# A nanobody against an AlpA family transcriptional regulator

A phenylalanine on one helix sits at the centre of this site, with a lysine beside it and a short, glycine-rich loop just beyond. The target is an AlpA family transcriptional regulator, and the binder is a nanobody of 118 residues. Every structure and outcome here comes from computation, and none has been measured in the laboratory.

Target sequence: MPNSSQDGDTLINKQTVSFKVGFGKTKLAEMVKNNQFPQPIRFSQNCIRWRLSEVNQWIEEQAATRNIQGGNE

Starting nanobody: QVQLQESGGGLVQAGGSLRLSCAASGSTSSIDLMGWYRQAPGKEREFVAAISKSGSPSVADSVKGRFTISRDNAKNTVYLQMNSLKPEDTAVYYCAVDTRSNPENLYWGQGTQVTVSS

A model of the two together, with the target as the first chain:
Amino acid sequence: MPNSSQDGDTLINKQTVSFKVGFGKTKLAEMVKNNQFPQPIRFSQNCIRWRLSEVNQWIEEQAATRNIQGGNE
Amino acid sequence: QVQLQESGGGLVQAGGSLRLSCAASGSTSSIDLMGWYRQAPGKEREFVAAISKSGSPSVADSVKGRFTISRDNAKNTVYLQMNSLKPEDTAVYYCAVDTRSNPENLYWGQGTQVTVSS
């Protein structure tokens, strides 16, 4: 699988994304489908990754509008 | 290098409770999130809960209202209080942490078995 070699643009897998955002895989998949979360980069059927910078930016945007997050940070 | 030591698993009847603990050691200064995954036989490992350094918890919908996560930063220890246990909660529970120094990877514990009998 590709690994990050760029500054601030590390690629992370679904498990790591779920941990950082606090969502299980089913909710994460629904949010991606509904364009409510950054789209992954798809290398193959079993190899999807997200840019860490985009995940972190999404988290910061949700913190700025915390009512949308349901009251958890 | 971060080392994780889990404890508190075991056999419990449905409706019962267990409290899991995971103590981190080694290079712990950069630990950010601490949390738990679980893996039932023949299934993918799934997110259960995580808690930030400031104490902000996140819990998977499947266990919300039954499981509570907490941490003690002085002891570098995360806890999972599991109440109203169901046979569906039977799994190996894995402690996980991320770090600011290696944000692309999770560090994993060895796992502790939780078995919920009817």

Residues are numbered sequentially along each chain, without an antibody numbering scheme, and all mutations are in the binder. At the start, the binder's Leu33, Tyr37, Phe47, Ala50, Ala96, Asp98 and Leu106 surround the target's Phe19. Asp98 also forms a salt bridge with the target's Lys20. Each design is made from the best design so far and compared with it.

1. Would leucine in place of Ala50, isoleucine in place of Pro57 and glutamate in place of Leu106 tighten or loosen the predicted grip? Loosen it greatly. Ala50 in CDR2 and Leu106 in CDR3 both lie against the target's Phe19, while Pro57 has no lasting contact. The variant has no reliable pose. A charge beside the ring may be costly, but the three mutations cannot be separated.

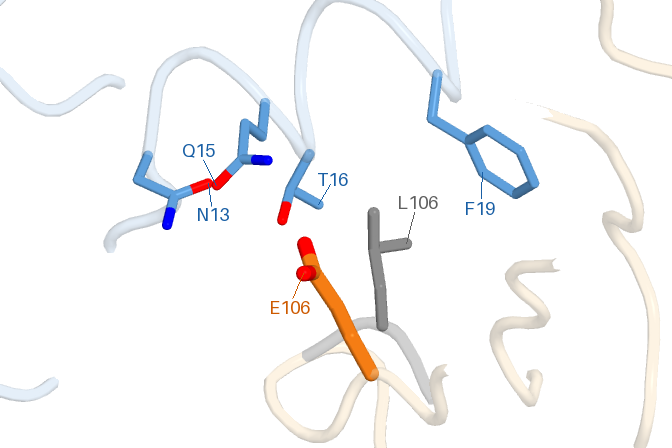
Glutamate (orange) in place of Leu106 (gray), laid onto the earlier pose near the target's Gln15, Thr16 and Phe19 (blue). Only one of the repeated predictions is pictured each time, with dashes for its possible hydrogen bonds; the text follows the consensus of the predictions, so the two can differ.

2. Does alanine in place of Pro103 gain or lose predicted affinity? It loses a great deal. This CDR3 proline rests on the target's Leu52 and hydrogen-bonds through its backbone to Lys20. With alanine, no convincing complex forms, perhaps because the rigid proline ring holds the loop in shape.

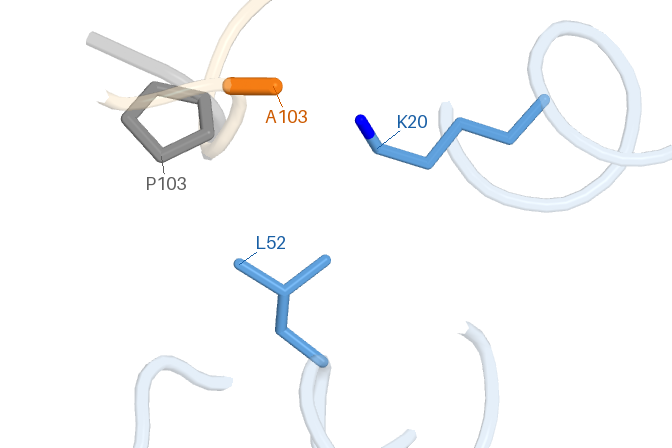
Alanine in place of Pro103, with the target's Lys20 and Leu52.

3. What affinity change is expected from histidine in place of Ser56, aspartate in place of Ser58 and glutamine in place of Pro103? A large decrease. In CDR2, Ser56 has no stable contact and Ser58 meets the target's Gly22. The variant cannot be placed with confidence. Losing the proline could be enough, though the other mutations may contribute.

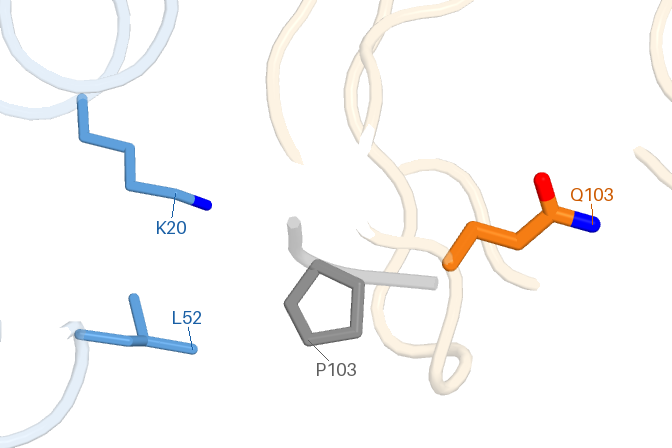
Glutamine in place of Pro103, laid onto the earlier pose by the target's Lys20 and Leu52.

4. Would tyrosine in place of Ser56 improve on the best design so far? No, it is a predicted setback. Neither side chain keeps a steady hold on the target, so the contacts do not explain the loss.

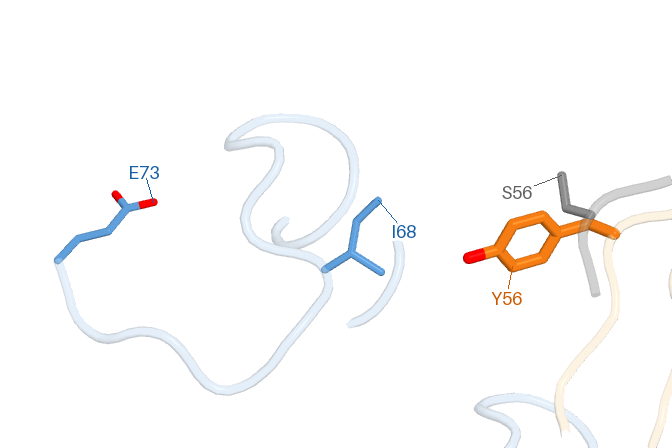
Tyrosine in place of Ser56, with the target's Ile68 and Glu73.

5. How do lysine in place of Ser58, phenylalanine in place of Glu104 and glycine in place of Leu106 affect modelled binding? It suffers badly. The original residues touch the target at Gly22, at Thr10, and at Thr16 and Phe19, respectively, and the variant finds no dependable pose. Glycine removes a hydrophobic side chain from the ring, which is one possible cause among several.

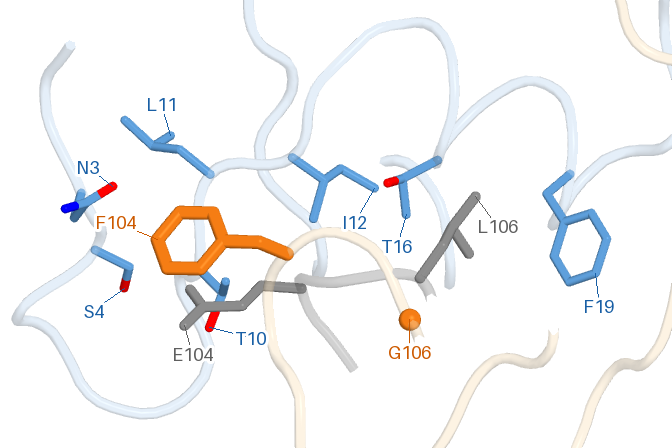
Phenylalanine in place of Glu104 and glycine in place of Leu106, laid onto the earlier pose near the target's Thr10, Thr16 and Phe19.

6. Would valine in place of Ala50 tighten or loosen the predicted grip? Tighten it. Valine meets the target's Phe19 as alanine does, and its extra methyl groups probably fill the space more snugly. Nearby, the binder's Ser58 gains a hydrogen bond to the backbone of the target's Gly22. This becomes the best design so far, and Val50 is carried forward.

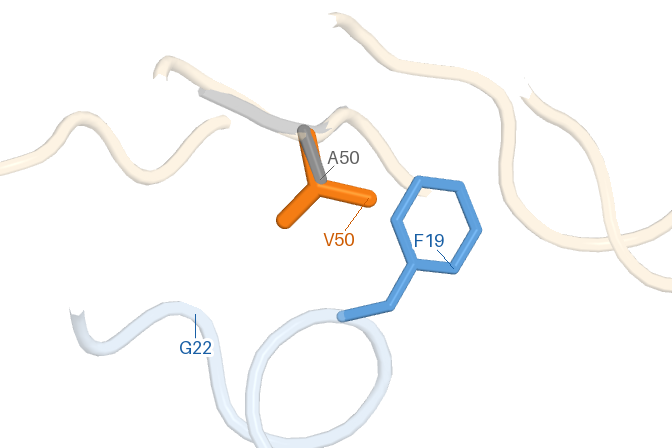
Valine in place of Ala50, with the target's Phe19 and Gly22.

7. Is tyrosine in place of Ser58 predicted to gain or lose affinity? It loses heavily. Serine fits against the target's Gly22 and bonds to its backbone, whereas tyrosine leaves the pose uncertain. An aromatic ring is probably too large for such a close approach.

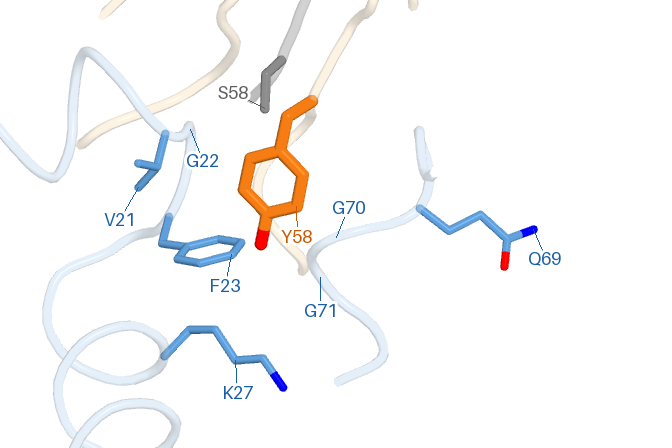
Tyrosine in place of Ser58, with the target's Gly22, Phe23 and Lys27.

8. What is the expected affinity change with glycine in place of Ser58? None to speak of, and serine stays. Glycine gives up the hydrogen bond and only grazes the target's Gly22. That suggests small size matters more here than the bond does.

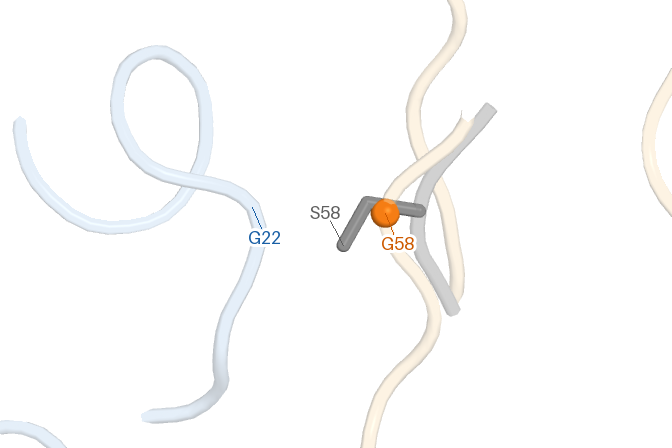
Glycine in place of Ser58, with the target's Gly22.

9. Would serine in place of Leu33 make a better binder? No, the prediction is a step back. This CDR1 leucine lies against the target's Phe19 and Lys20. Serine still touches Phe19 and adds a hydrogen bond to Lys20, but the binder's Ser58, Pro103 and Leu106 lose their packing with the target's Gly22, Leu52 and Thr16, respectively. A short side chain seems to seat the whole binder less well.

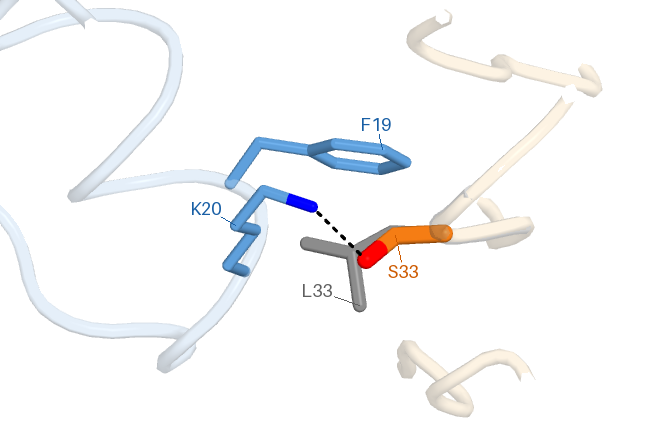
Serine in place of Leu33 by the target's Phe19 and Lys20, with the old binder laid onto the new pose.

10. What does tyrosine in place of Leu106 do to computed binding? It weakens it sharply. Leucine nestles against the target's Thr16 and Phe19, and with tyrosine no trustworthy pose emerges. A long, flat ring probably cannot fit the space that suits a branched aliphatic chain.

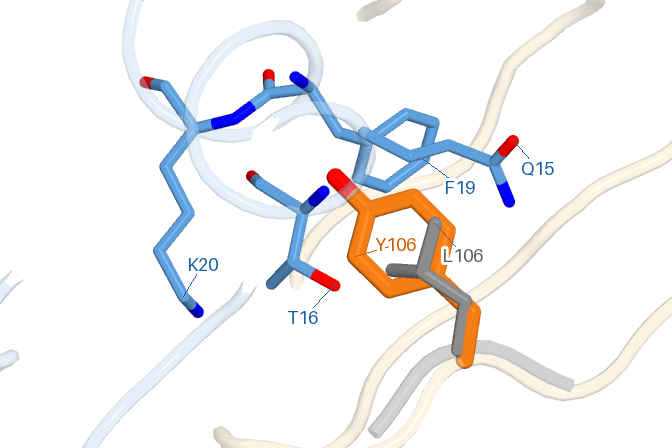
Tyrosine in place of Leu106, laid onto the earlier pose near the target's Thr16 and Phe19.

11. Would tyrosine in place of Gly35, arginine in place of Asp98 and tryptophan in place of Leu106 tighten or loosen the modelled grip? Loosen it severely. All three original residues border the target's Phe19, Gly35 only lightly, and the variant has no credible placement. Crowding is plausible, as is repulsion from putting a positive charge where Asp98 pairs with the target's Lys20.

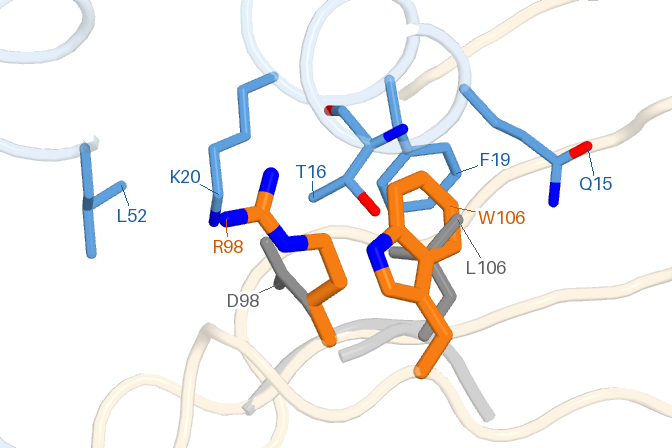
Arginine in place of Asp98 and tryptophan in place of Leu106, laid onto the earlier pose near the target's Thr16, Phe19 and Lys20.

12. Does arginine in place of Gly35 gain or lose predicted affinity? It loses a lot. Glycine, at the end of CDR1, just brushes the target's Phe19, and arginine yields no settled complex. The absence of a side chain may be what leaves room for the ring.

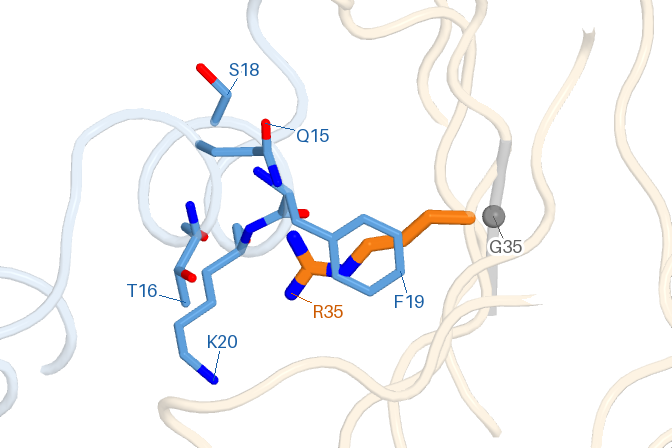
Arginine in place of Gly35, laid onto the earlier pose near the target's Gln15, Phe19 and Lys20.

13. What affinity change is expected from arginine in place of Leu33, isoleucine in place of Ser56 and alanine in place of Glu104? An increase. Arginine keeps leucine's contacts with the target's Phe19 and Lys20 and adds a hydrogen bond to the Lys20 backbone, although the two positive charges sit close together. Ile56 makes no steady contact, and Ala104 touches the target's Thr10 as glutamate does. The new bond may help, but no single mutation can be credited. All three pass into the best design so far.

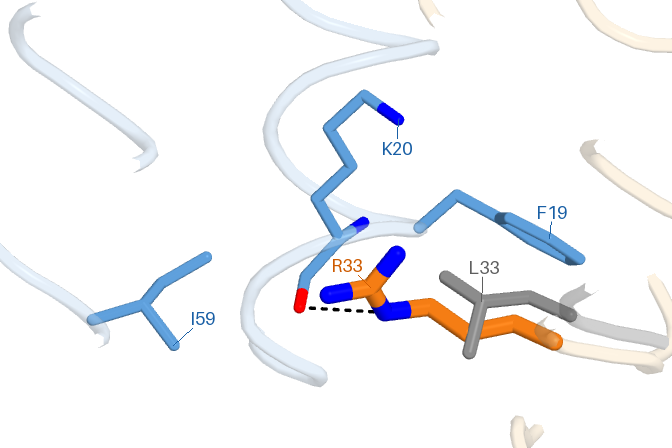
Arginine in place of Leu33, with the target's Phe19, Lys20 and Ile59.

14. Would proline in place of Arg33 be an improvement? No, a major predicted setback. Arginine's packing and hydrogen bond at the target's Phe19 and Lys20 give way to an unreliable pose. Proline lacks the reach and may also distort CDR1.

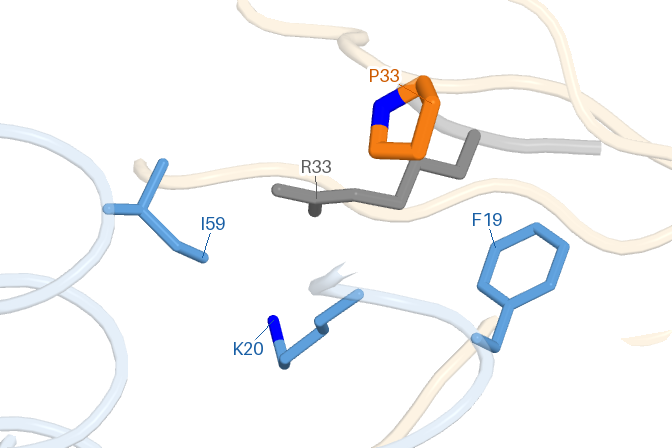
Proline in place of Arg33, with the target's Phe19 and Lys20.

15. How do leucine in place of Arg33, alanine in place of Val50 and tyrosine in place of Val59 affect predicted binding? Unfavourably. Leu33 and Ala50 still meet the target's Phe19, but the hydrogen bonds from position 33 to the target's Lys20 and from Ser58 to its Gly22 disappear. In CDR2, Tyr59 skims Gly22 just as valine does. The two reversions seem the likelier cause, though their shares are unknown.

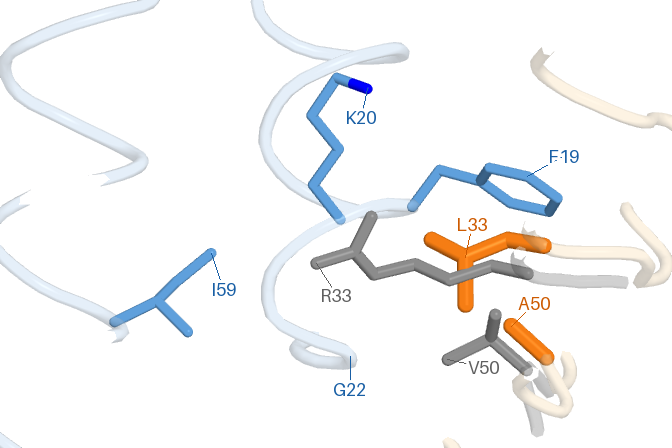
Leucine in place of Arg33 and alanine in place of Val50, with the target's Phe19, Lys20 and Gly22.

16. Would leucine in place of Arg33, asparagine in place of Asp98 and glutamate in place of Ala104 tighten or loosen the predicted grip? Loosen it greatly. The target's Lys20 loses its salt bridge and its hydrogen bonds with positions 33 and 103. Glu104 leaves the target's Thr10 and only grazes Ile12 and Thr16, while Pro103 and Leu106 slip off the target's Leu52 and Thr16. Since Leu33 and Glu104 are tolerated in earlier designs, suspicion falls on the lost charge at 98, without proof.

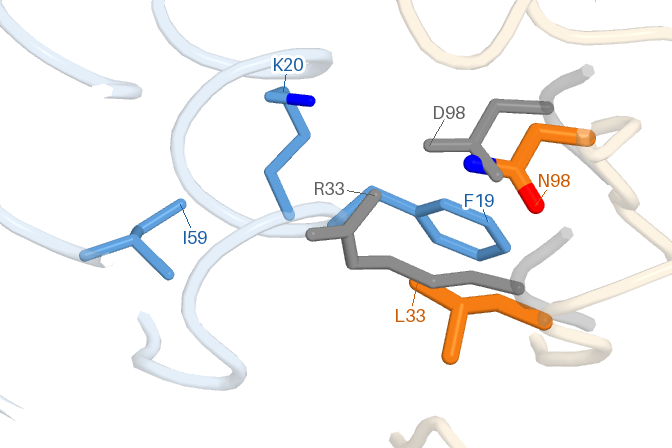
Leucine in place of Arg33 and asparagine in place of Asp98, with the target's Phe19 and Lys20.

17. Does valine in place of Ala96 gain or lose affinity? Neither, the prediction is about level, and alanine stays. Both residues touch the target's Phe19 from the base of CDR3, so there appears to be room for a little more bulk but no reward for it.

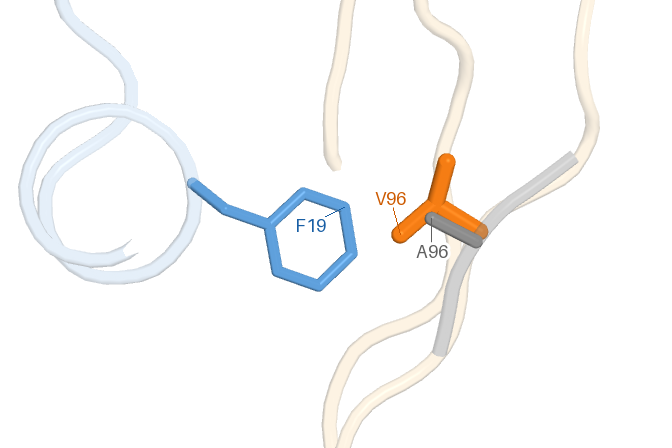
Valine in place of Ala96, with the target's Phe19.

18. What affinity change is expected from tyrosine in place of Leu106, now alongside Arg33, Ile56 and Ala104? A steep decrease. Leucine's fit against the target's Thr16 and Phe19 is again replaced by a doubtful pose. The repeat suggests a local problem of shape.

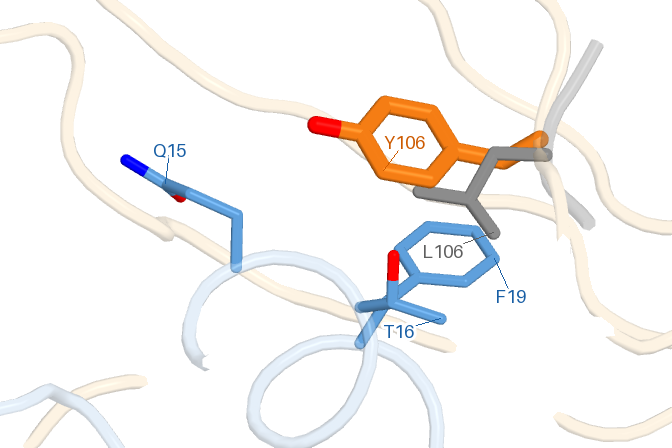
Tyrosine in place of Leu106, with the target's Gln15, Thr16 and Phe19.

19. Would leucine in place of Pro103 improve on the best design so far? No, it is predicted to be much worse. Leucine keeps both the backbone bond to the target's Lys20 and the contact with Leu52, although the binder's Arg33 loses its own bond to Lys20. The local contacts hardly explain so large a drop, which again hints that proline's value lies in shaping the loop.

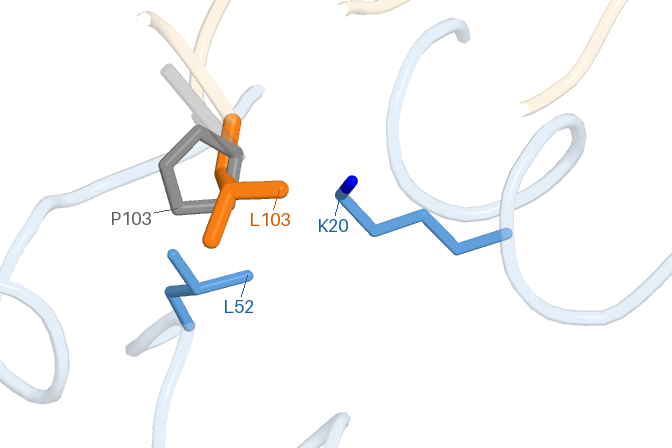
Leucine in place of Pro103, with the target's Lys20 and Leu52.

The best design overall is design 13, which differs from the start by Arg33, Val50, Ile56 and Ala104. It is predicted to bind far better than the starting nanobody, and its modelled interface is moderately confident.

Final nanobody: QVQLQESGGGLVQAGGSLRLSCAASGSTSSIDRMGWYRQAPGKEREFVAVISKSGIPSVADSVKGRFTISRDNAKNTVYLQMNSLKPEDTAVYYCAVDTRSNPANLYWGQGTQVTVSS

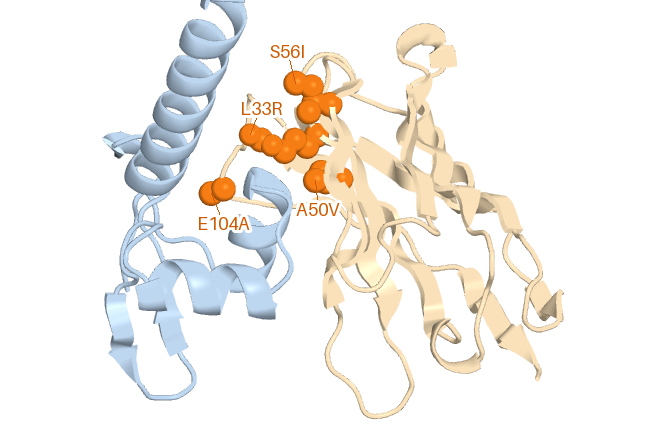
The final complex, with the target in pale blue, the binder in pale orange and the side chains that differ from the start as orange spheres.

So what does this target want? The predictions favour a close-fitting, largely hydrophobic pocket around its Phe19, with valine at binder position 50, leucine at 106, alanine or valine at 96 and glycine at 35. At the target's Lys20, they favour a long side chain at 33, proline at 103 and probably a negative charge at 98. Position 58 should stay small, serine or glycine, against the target's Gly22.

The framework supplies the rest in the model, though these residues are never varied. The binder's Tyr37 bonds to the backbone of the target's Gln15 and Phe19, Phe47 covers Ser18 and the loop from Gly22 to Gly24, Trp108 rests on Gln15, and Glu44 pairs with Lys25. The predictions argue against bulky residues at 35, 58 and 106, serine or proline at 33, tyrosine at 56, and replacing Pro103.